# Side-chain edits to a minibinder against a bacterial DUF1499 protein

The target is a bacterial DUF1499 domain-containing protein, and the binder is a 63-residue minibinder with three helices. Every structure and binding outcome here is computed, and none is measured.

Target sequence: MKPFILLVIILFNGCTGTKPMNIGIKEGKLTQCPKTPNCVCSEYDQNDAEHYIQPIVYSSELETARVKLKSIIESLERTKIIKEESDYIYSEFTSKIMRFVDDVEFRFDDSNKQIHIRSASRIGRKDFGVNRKRIENIRSLFLK

Starting design: QPTPEQIDRNLKGYLKDIKKEGKTKEDALKELLQDFKKVDPSDKVVYNAYKAKIKRLKEEIAQ

Computed backbone of the complex, before any changes:
């Protein structure tokens, strides 16, 4: 009788790490950032300057805002839309040299006209502000 | 931690992109080494990933 060898899977994309389990909306919100500094999120403690980032505001209809944001994401280098719903976008951003993957999520809160954001690296601890800079670049493009 | 096979796939993808830019494997190594200078050695997962990729790219160039 042979033991079950669980042969999962998961041809990883090199140095990218595995897709984390905390992607998605849980109890109506994006997941809180872990303790490592390589994550920003708009849904939690505004006094946590290391992790907090302001949501992106919009004034249009939800679909218009979502299509605009999608277009911006697709215009950026090394991006991939993984999941798109009426009020949610999940994308992967891949760095050029090491091809590290950051997971970037957007939750549309249409009643408050805000796009909540989580941008997080899969591996390592320090990102030298890459996740924050990415979101501020997207904000700048969105608010044009 | 990435496996050697994962490092090889990652490197092949990087070199394919570099070639599209009209750059050589030696150019790619130069960029990788320059980027590595920014890495904090105490971030061991990232540091070791760089070291592994540098080693493999040097081996690829030596062929």
């Amino acid at each position: 009788m042979k033991p079950f060898i669980l042969l999962v899977i998961i041809l990883f994309n090199g140095c990218t790490g595995t897709k984390p389990m905390n992607i998605g909306i849980k109890e109506g919100k994006l997941t809180q950032c872990p303790k490592t500094p390589n994550c920003v999120c708009s849904e939690y403690d505004q006094n946590d300057a290391e992790h907090y980032i302001q949501p992106i505001v919009y004034s249009s209809e939800l679909e218009t805002a979502r299509v605009k944001l999608k277009s911006i994401i697709e215009s950026l280098e090394r991006t991939k839309i993984i999941k798109e719903e009426s009020d949610y976008i999940y994308s992967e951003f891949t760095s050029k040299i090491m091809r590290f993957v950051d997971d970037v999520e957007f939750r549309f809160d249409d009643s408050n006209k805000q796009i909540h954001i989580r941008s997080a690296s899969r591996i390592g601890r320090k990102d030298f502000g890459v996740n924050r800079k990415r979101i501020e670049n997207i904000r700048s493009l969105f608010l044009k | 931690q990435p496996t050697p096979e994962q490092i090889d796939r990652n490197l092949k993808g990087y070199l394919k992109d570099i070639k599209k830019e009209g750059k050589t494997k030696e150019d790619a190594l130069k960029e990788l080494l320059q980027d590595f200078k920014k890495v904090d050695p105490s971030d061991k997962v990232v540091y070791n990933a760089y070291k592994a990729k540098i080693k493999r790219l040097k081996e690829e160039i030596a062929q």

The binder sits against target residues K96 to F100 and the loop from I123 to K126. On binder helix 1, N10 hydrogen-bonds to the target M98 backbone, Y14 lies against target K96 and I97, and D17 and E21 form salt bridges with target R99 and K96, respectively. Helix 2 meets target I97 through L32 and D35. In the following loop, D40 pairs with target K126 and D43 hydrogen-bonds to the target backbone. Helix 3 covers target M98, F100 and I123 with V45, V46, A49, Y50 and K53.

Each variant is built on, and compared with, the best design so far, called the reference. Edits always name binder residues.

## 1. P2F and G13L

The predicted effect of P2F with G13L is better target engagement. Near the binder's N-terminus, P2 only grazes target G14 and C15, whereas F2 rests against target T16, F100 and I123. In helix 1, L13 lies along target R99, which glycine hardly reached. Both edits plausibly bury more nonpolar surface, and leucine suits a helix better than glycine, but their contributions cannot be separated. Both carry forward into the new reference.

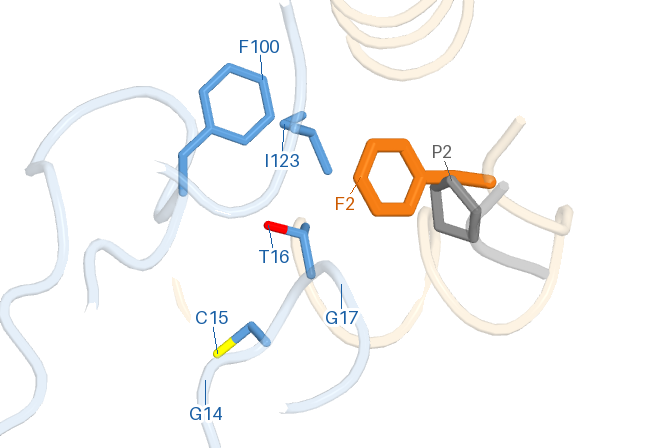
P2F near target T16, F100 and I123, with the old side chain gray, the new one orange and target residues blue. Dashes in these pictures mark polar contacts in a single prediction; the description keeps to bonds found in a majority of the models.

## 2. F2H and Y50D

With F2H and Y50D, the modelled grip on the target is far looser. No reliable pose emerges. In the reference, binder F2 and helix 3 residue Y50 both touch target F100, and Y50 also covers target M98. A more polar ring and a carboxylate probably suit this greasy patch poorly, though either could be responsible.

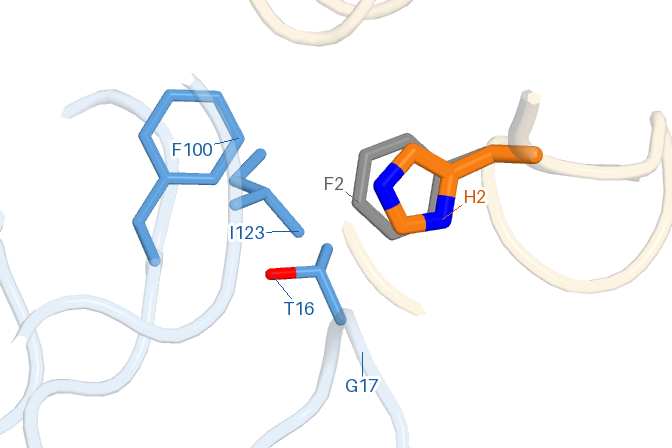
F2H near target T16, F100 and I123, with the variant laid onto the reference pose.

## 3. L13P and Y50R

L13P with Y50R is likely a large setback. The complex cannot be placed with confidence. Proline may disrupt helix 1 where L13 meets target R99, while arginine puts a charge where Y50 covers target M98 and F100. Either could explain the result.

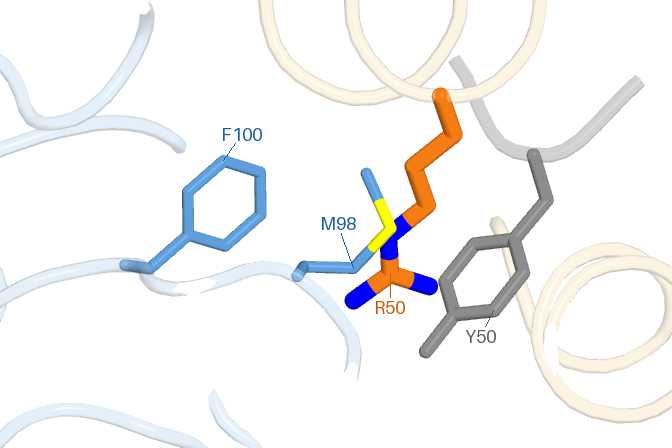
Y50R beside target M98 and F100.

## 4. N10R and Y50F

N10R and Y50F together produce essentially unaltered predicted binding. In helix 1, N10 touches target C15 and hydrogen-bonds to the target M98 backbone; R10 instead leans on target R99 and bonds to its backbone. F50 keeps the tyrosine's contacts with target M98 and F100, suggesting that the ring matters more than the hydroxyl, although the edits could offset each other. Neither is kept.

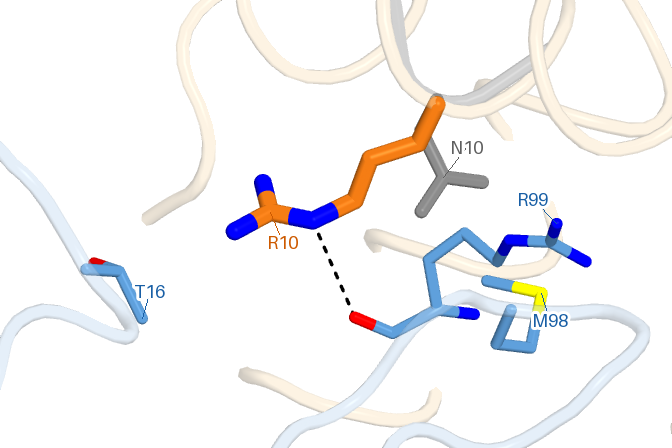
N10R near target T16, M98 and R99, with the old binder laid onto the new pose.

## 5. Y14M

Y14M probably impairs binding severely. The methionine in helix 1 still touches target I97, as the tyrosine does. Helix 2 contacts rearrange: binder D35 leaves target I97, while E31 reaches it and L32 meets target M98. A broad, rigid ring may seat this region better than a flexible chain, but the contacts alone do not explain so large a drop.

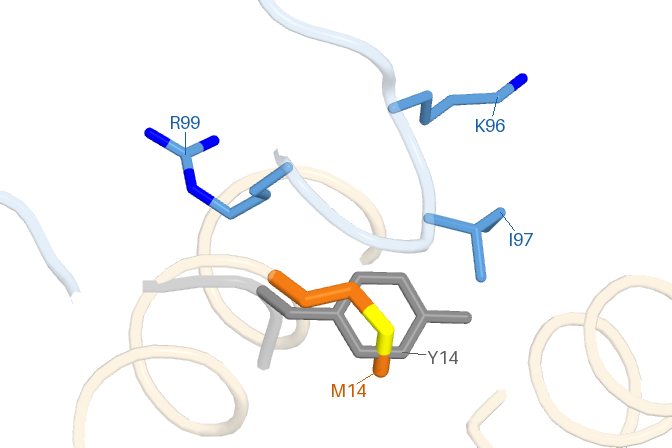
Y14M beside target K96, I97 and R99.

## 6. E31Q

The computed effect of E31Q is much poorer engagement. In helix 2, E31 only brushes target K96 and I97, and Q31 makes fuller contact with I97. However, the binder loses the N10 hydrogen bond to target M98, the D35 contact with target I97 and the D40 salt bridge to target K126. Even a peripheral negative charge may help orient the binder on this basic surface.

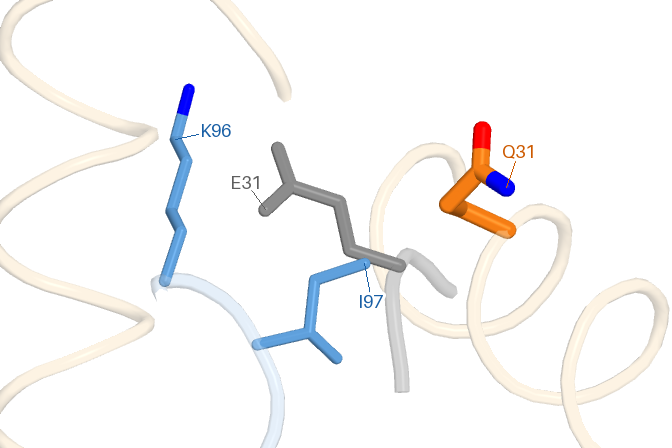
E31Q beside target K96 and I97.

## 7. L13E

The L13E variant's predicted grip is no tighter or looser than before. Glutamate lies against target R99 as leucine does, with no salt bridge evident. Its methylene groups may be enough to preserve the packing. The reference keeps L13.

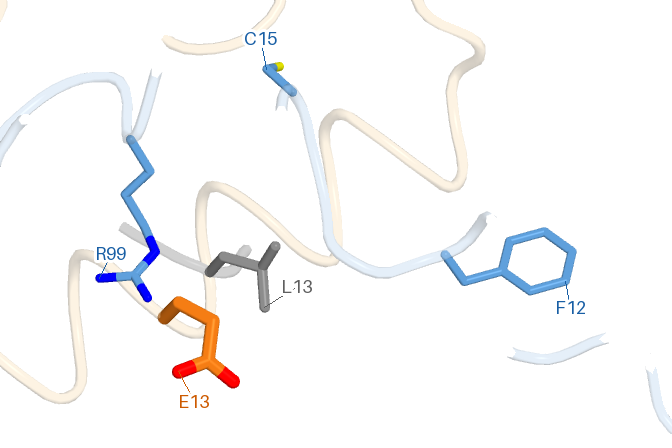
L13E near target F12, C15 and R99.

## 8. L13Y and Y14S

L13Y with Y14S is likely a major setback. Y13 maintains the contact with target R99, while S14 trades packing against target I97 for a hydrogen bond to its backbone. Losing the ring at binder position 14 is a plausible cause, consistent with Y14M, though the added bulk at 13 is not tested alone.

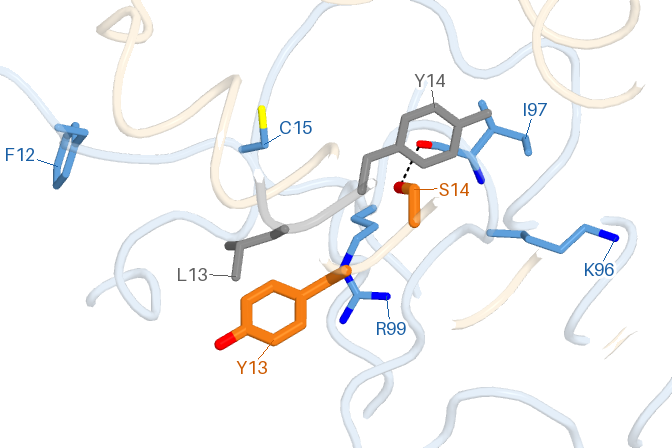
L13Y and Y14S near target K96, I97 and R99.

## 9. D43Y

D43Y produces much weaker binding in the model. From the loop before helix 3, D43 touches target G124 and R125 and hydrogen-bonds to the R125 backbone. Tyrosine retains only the G124 contact. The pose shifts, separating binder V46 from target F100 and I123, and binder L13 from target R99. A small hydrogen-bond acceptor appears to fit this target loop better than a bulky ring.

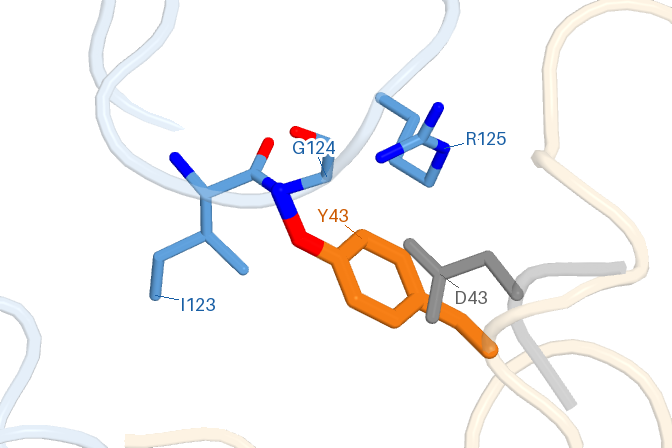
D43Y near target I123, G124 and R125, with the old binder laid onto the new pose.

## 10. N10Y

N10Y probably impairs binding. Y10 rests on target R99, giving up the asparagine's contact with target C15 and its bond to the target M98 backbone. The binder L13 backbone gains a hydrogen bond to target R99. This exchange does not clearly explain the decline; the rigid ring may simply be an awkward fit.

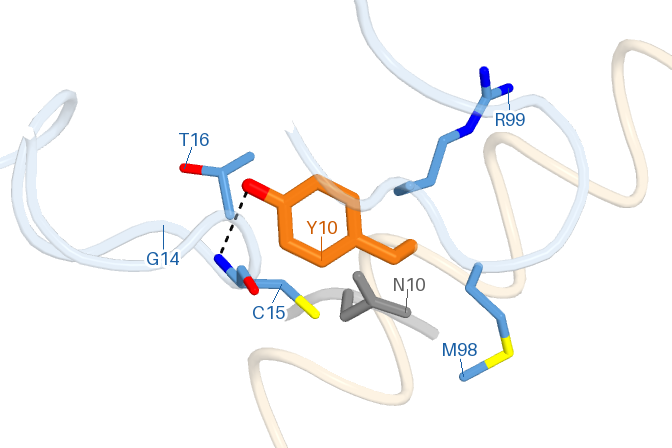
N10Y near target C15, M98 and R99.

## 11. L13D and Y50I

The predicted effect of L13D with Y50I is sharply reduced engagement. No dependable pose is found. Aspartate is shorter than leucine beside target R99 and less favorable in a helix. Isoleucine is hydrophobic but may not span target M98 and F100 as a ring does. The two effects cannot be told apart.

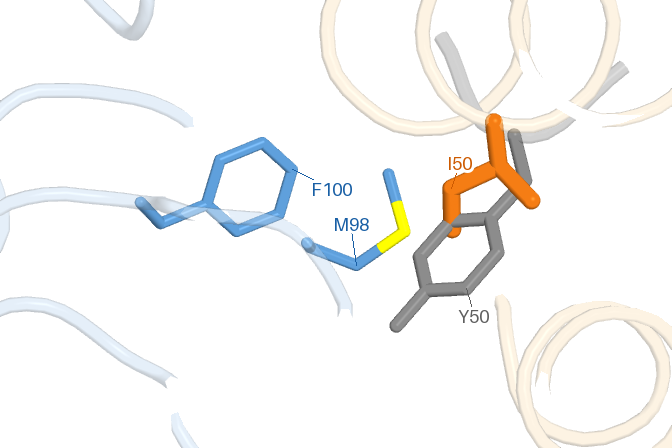
Y50I beside target M98 and F100.

## 12. D35E and K53W

With D35E and K53W, the computed grip is much looser. E35 in helix 2 preserves the contact with target I97. In helix 3, W53 covers target I97 and M98 but lacks the lysine's hydrogen bond to the I97 backbone. The binder also loses the N10 bond to target M98 and the L13 packing on target R99. The indole may crowd this region, though D35E could contribute.

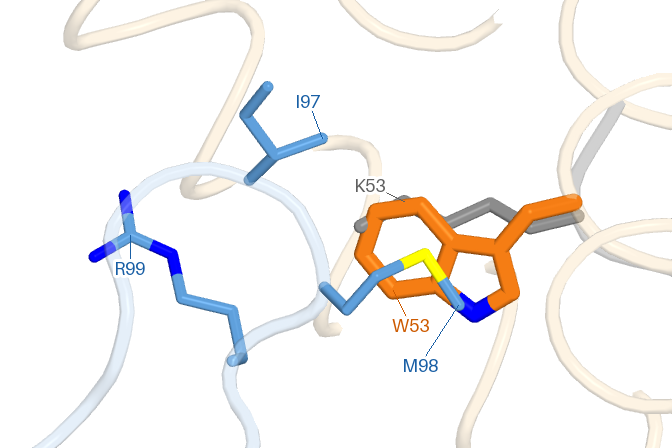
K53W near target I97, M98 and R99.

## 13. N10Q

N10Q is likely an improvement. Q10 lies against target R99 in place of the asparagine's contacts with target C15 and M98. The binder L13 backbone bonds to target R99, binder Y14 reaches target K96, and binder K53 moves its backbone partner from target I97 to M98. N10Y makes some of the same changes and fares worse, so glutamine's slim, flexible shape may be what helps. Q10 joins F2 and L13 in the new reference.

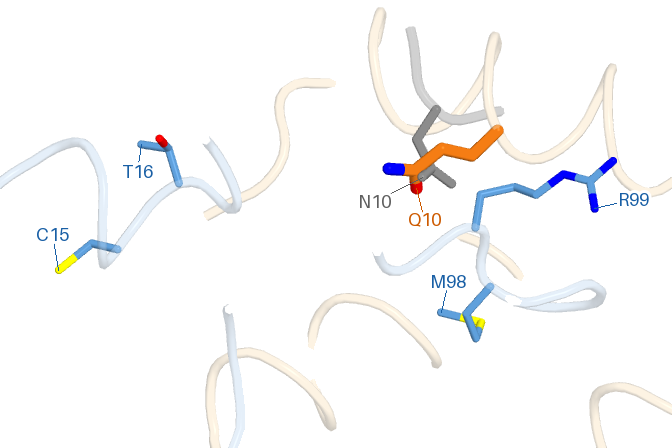
N10Q near target C15, M98 and R99.

## 14. A49E

A49E produces weaker predicted binding. In helix 3, A49 sits against target F100, whereas glutamate contacts target M98 instead. Binder F2, L13 and D43 lose their contacts with target I123, R99 and G124, respectively. A longer, charged side chain at this hydrophobic spot probably disturbs the surrounding fit.

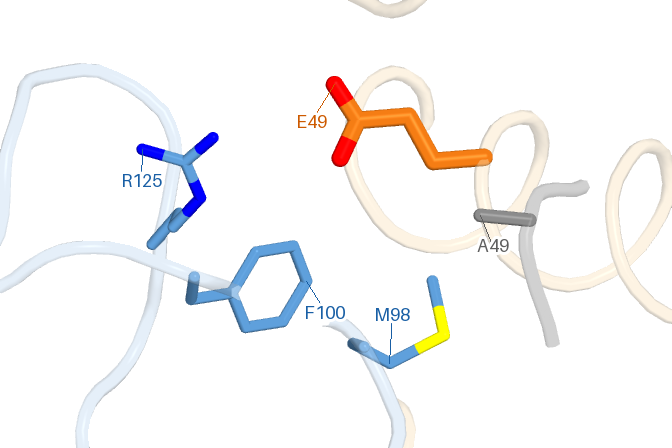
A49E near target M98, F100 and R125.

## 15. K53Y

K53Y probably weakens binding. Tyrosine still packs against target M98 but does not reproduce the lysine's hydrogen bond to its backbone. Lysine may suit the site because its flexible chain offers both a nonpolar stem and a terminal hydrogen-bond donor.

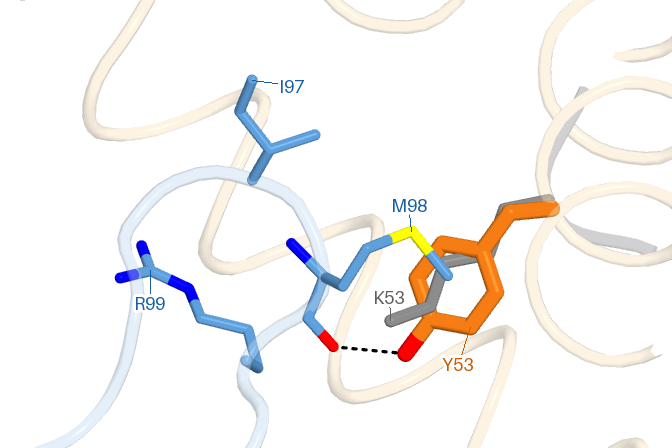
K53Y near target I97, M98 and R99.

## 16. Q10I and D17E

The modelled effect of Q10I with D17E is reduced engagement. I10 touches target M98 as well as R99, and E17 in helix 1 preserves the aspartate's salt bridges with target R78 and R99. However, the binder loses the L13 backbone bond to target R99, the K38 contact with target F128 and the A49 contact with target F100. Either the branched isoleucine or the longer acid may disturb the seating.

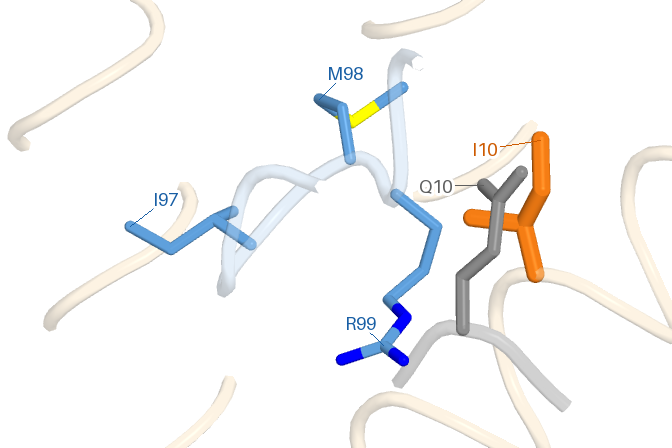
Q10I near target I97, M98 and R99.

## 17. F2L and Y14L

With F2L and Y14L, the predicted grip is far looser. L2 leaves target F100 and I123 and merely skims target T16. L14 keeps target I97 but not K96, and helix 2 contacts rearrange as they do with Y14M. Hydrophobicity alone seems insufficient at one or both positions.

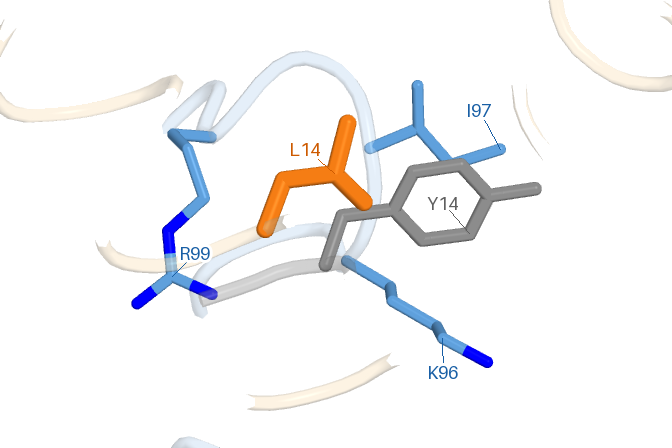
Y14L beside target K96, I97 and R99.

## 18. Q10Y and Y14R

Q10Y with Y14R is likely a large setback. The binder finds no convincing pose. Tyrosine replaces the glutamine against target R99, repeating a residue that fared poorly at this position. Arginine removes the ring over target K96 and I97 and adds positive charge near the lysine. Both may contribute.

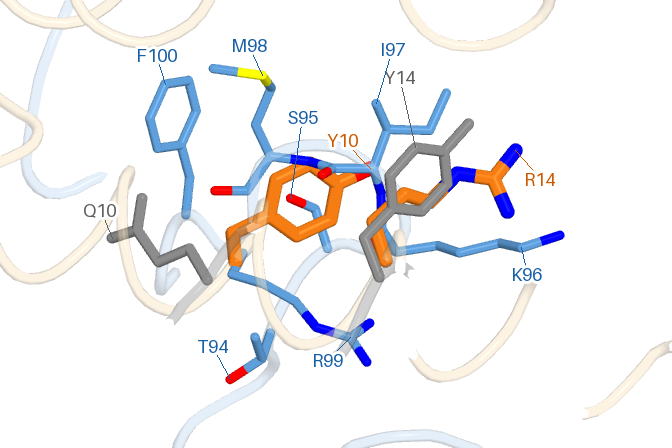
Q10Y and Y14R near target K96 through F100, with the variant laid onto the reference pose.

## 19. Y14M and K53Y

Y14M and K53Y together produce much weaker computed binding. M14 touches target I97 and R99 but leaves K96. Y53 packs on target I97 and M98 and bonds to the I97 backbone instead of that of M98. The binder loses the F2 contact with target F100 and the L13 backbone bond to target R99. Each edit is unfavorable alone, and the new contacts apparently do not compensate.

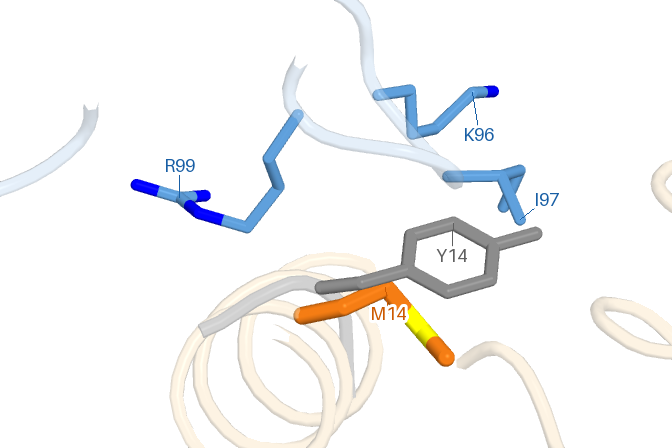
Y14M near target K96, I97 and R99, with the old binder laid onto the new pose.

## The final design

The best design is variant 13, carrying P2F, G13L and N10Q. It is predicted to bind far better than the starting design, with a confidently modelled interface.

Final sequence: QFTPEQIDRQLKLYLKDIKKEGKTKEDALKELLQDFKKVDPSDKVVYNAYKAKIKRLKEEIAQ

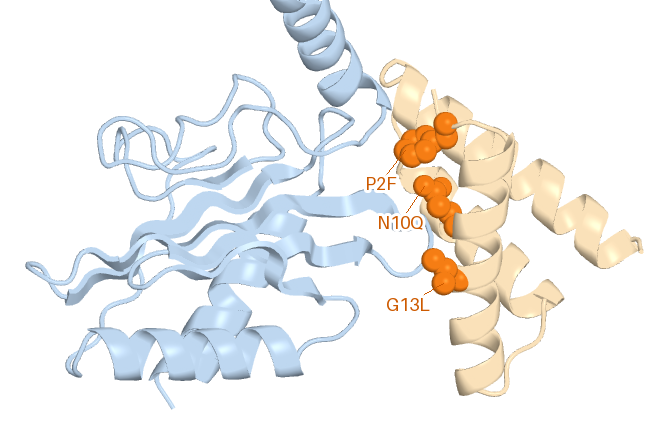
The final complex, with the target pale blue, the binder pale orange and side chains that differ from the start as orange spheres.

## What this target wants

The predictions favor close coverage of target I97, M98, F100 and I123. On the binder, that means phenylalanine at 2, tyrosine at 14, a small alanine at 49 and an aromatic ring at 50, supported by L32 and V46. Every variant replacing Y14 falls sharply, while the evidence for positions 2 and 50 comes only from paired edits.

Beside target R99, the predictions favor glutamine at binder position 10 and accept leucine or glutamate at 13. Around the edge, the best design keeps binder D17, E21 and D40 paired with the target's arginines and lysines. Single edits also support keeping E31, along with D43 and K53, which hydrogen-bond to the target backbone.

The changes to avoid are bulky rings at binder positions 10, 43 and 53, loss of the ring at 14, neutralizing E31 and, probably, charged side chains at 49 or 50.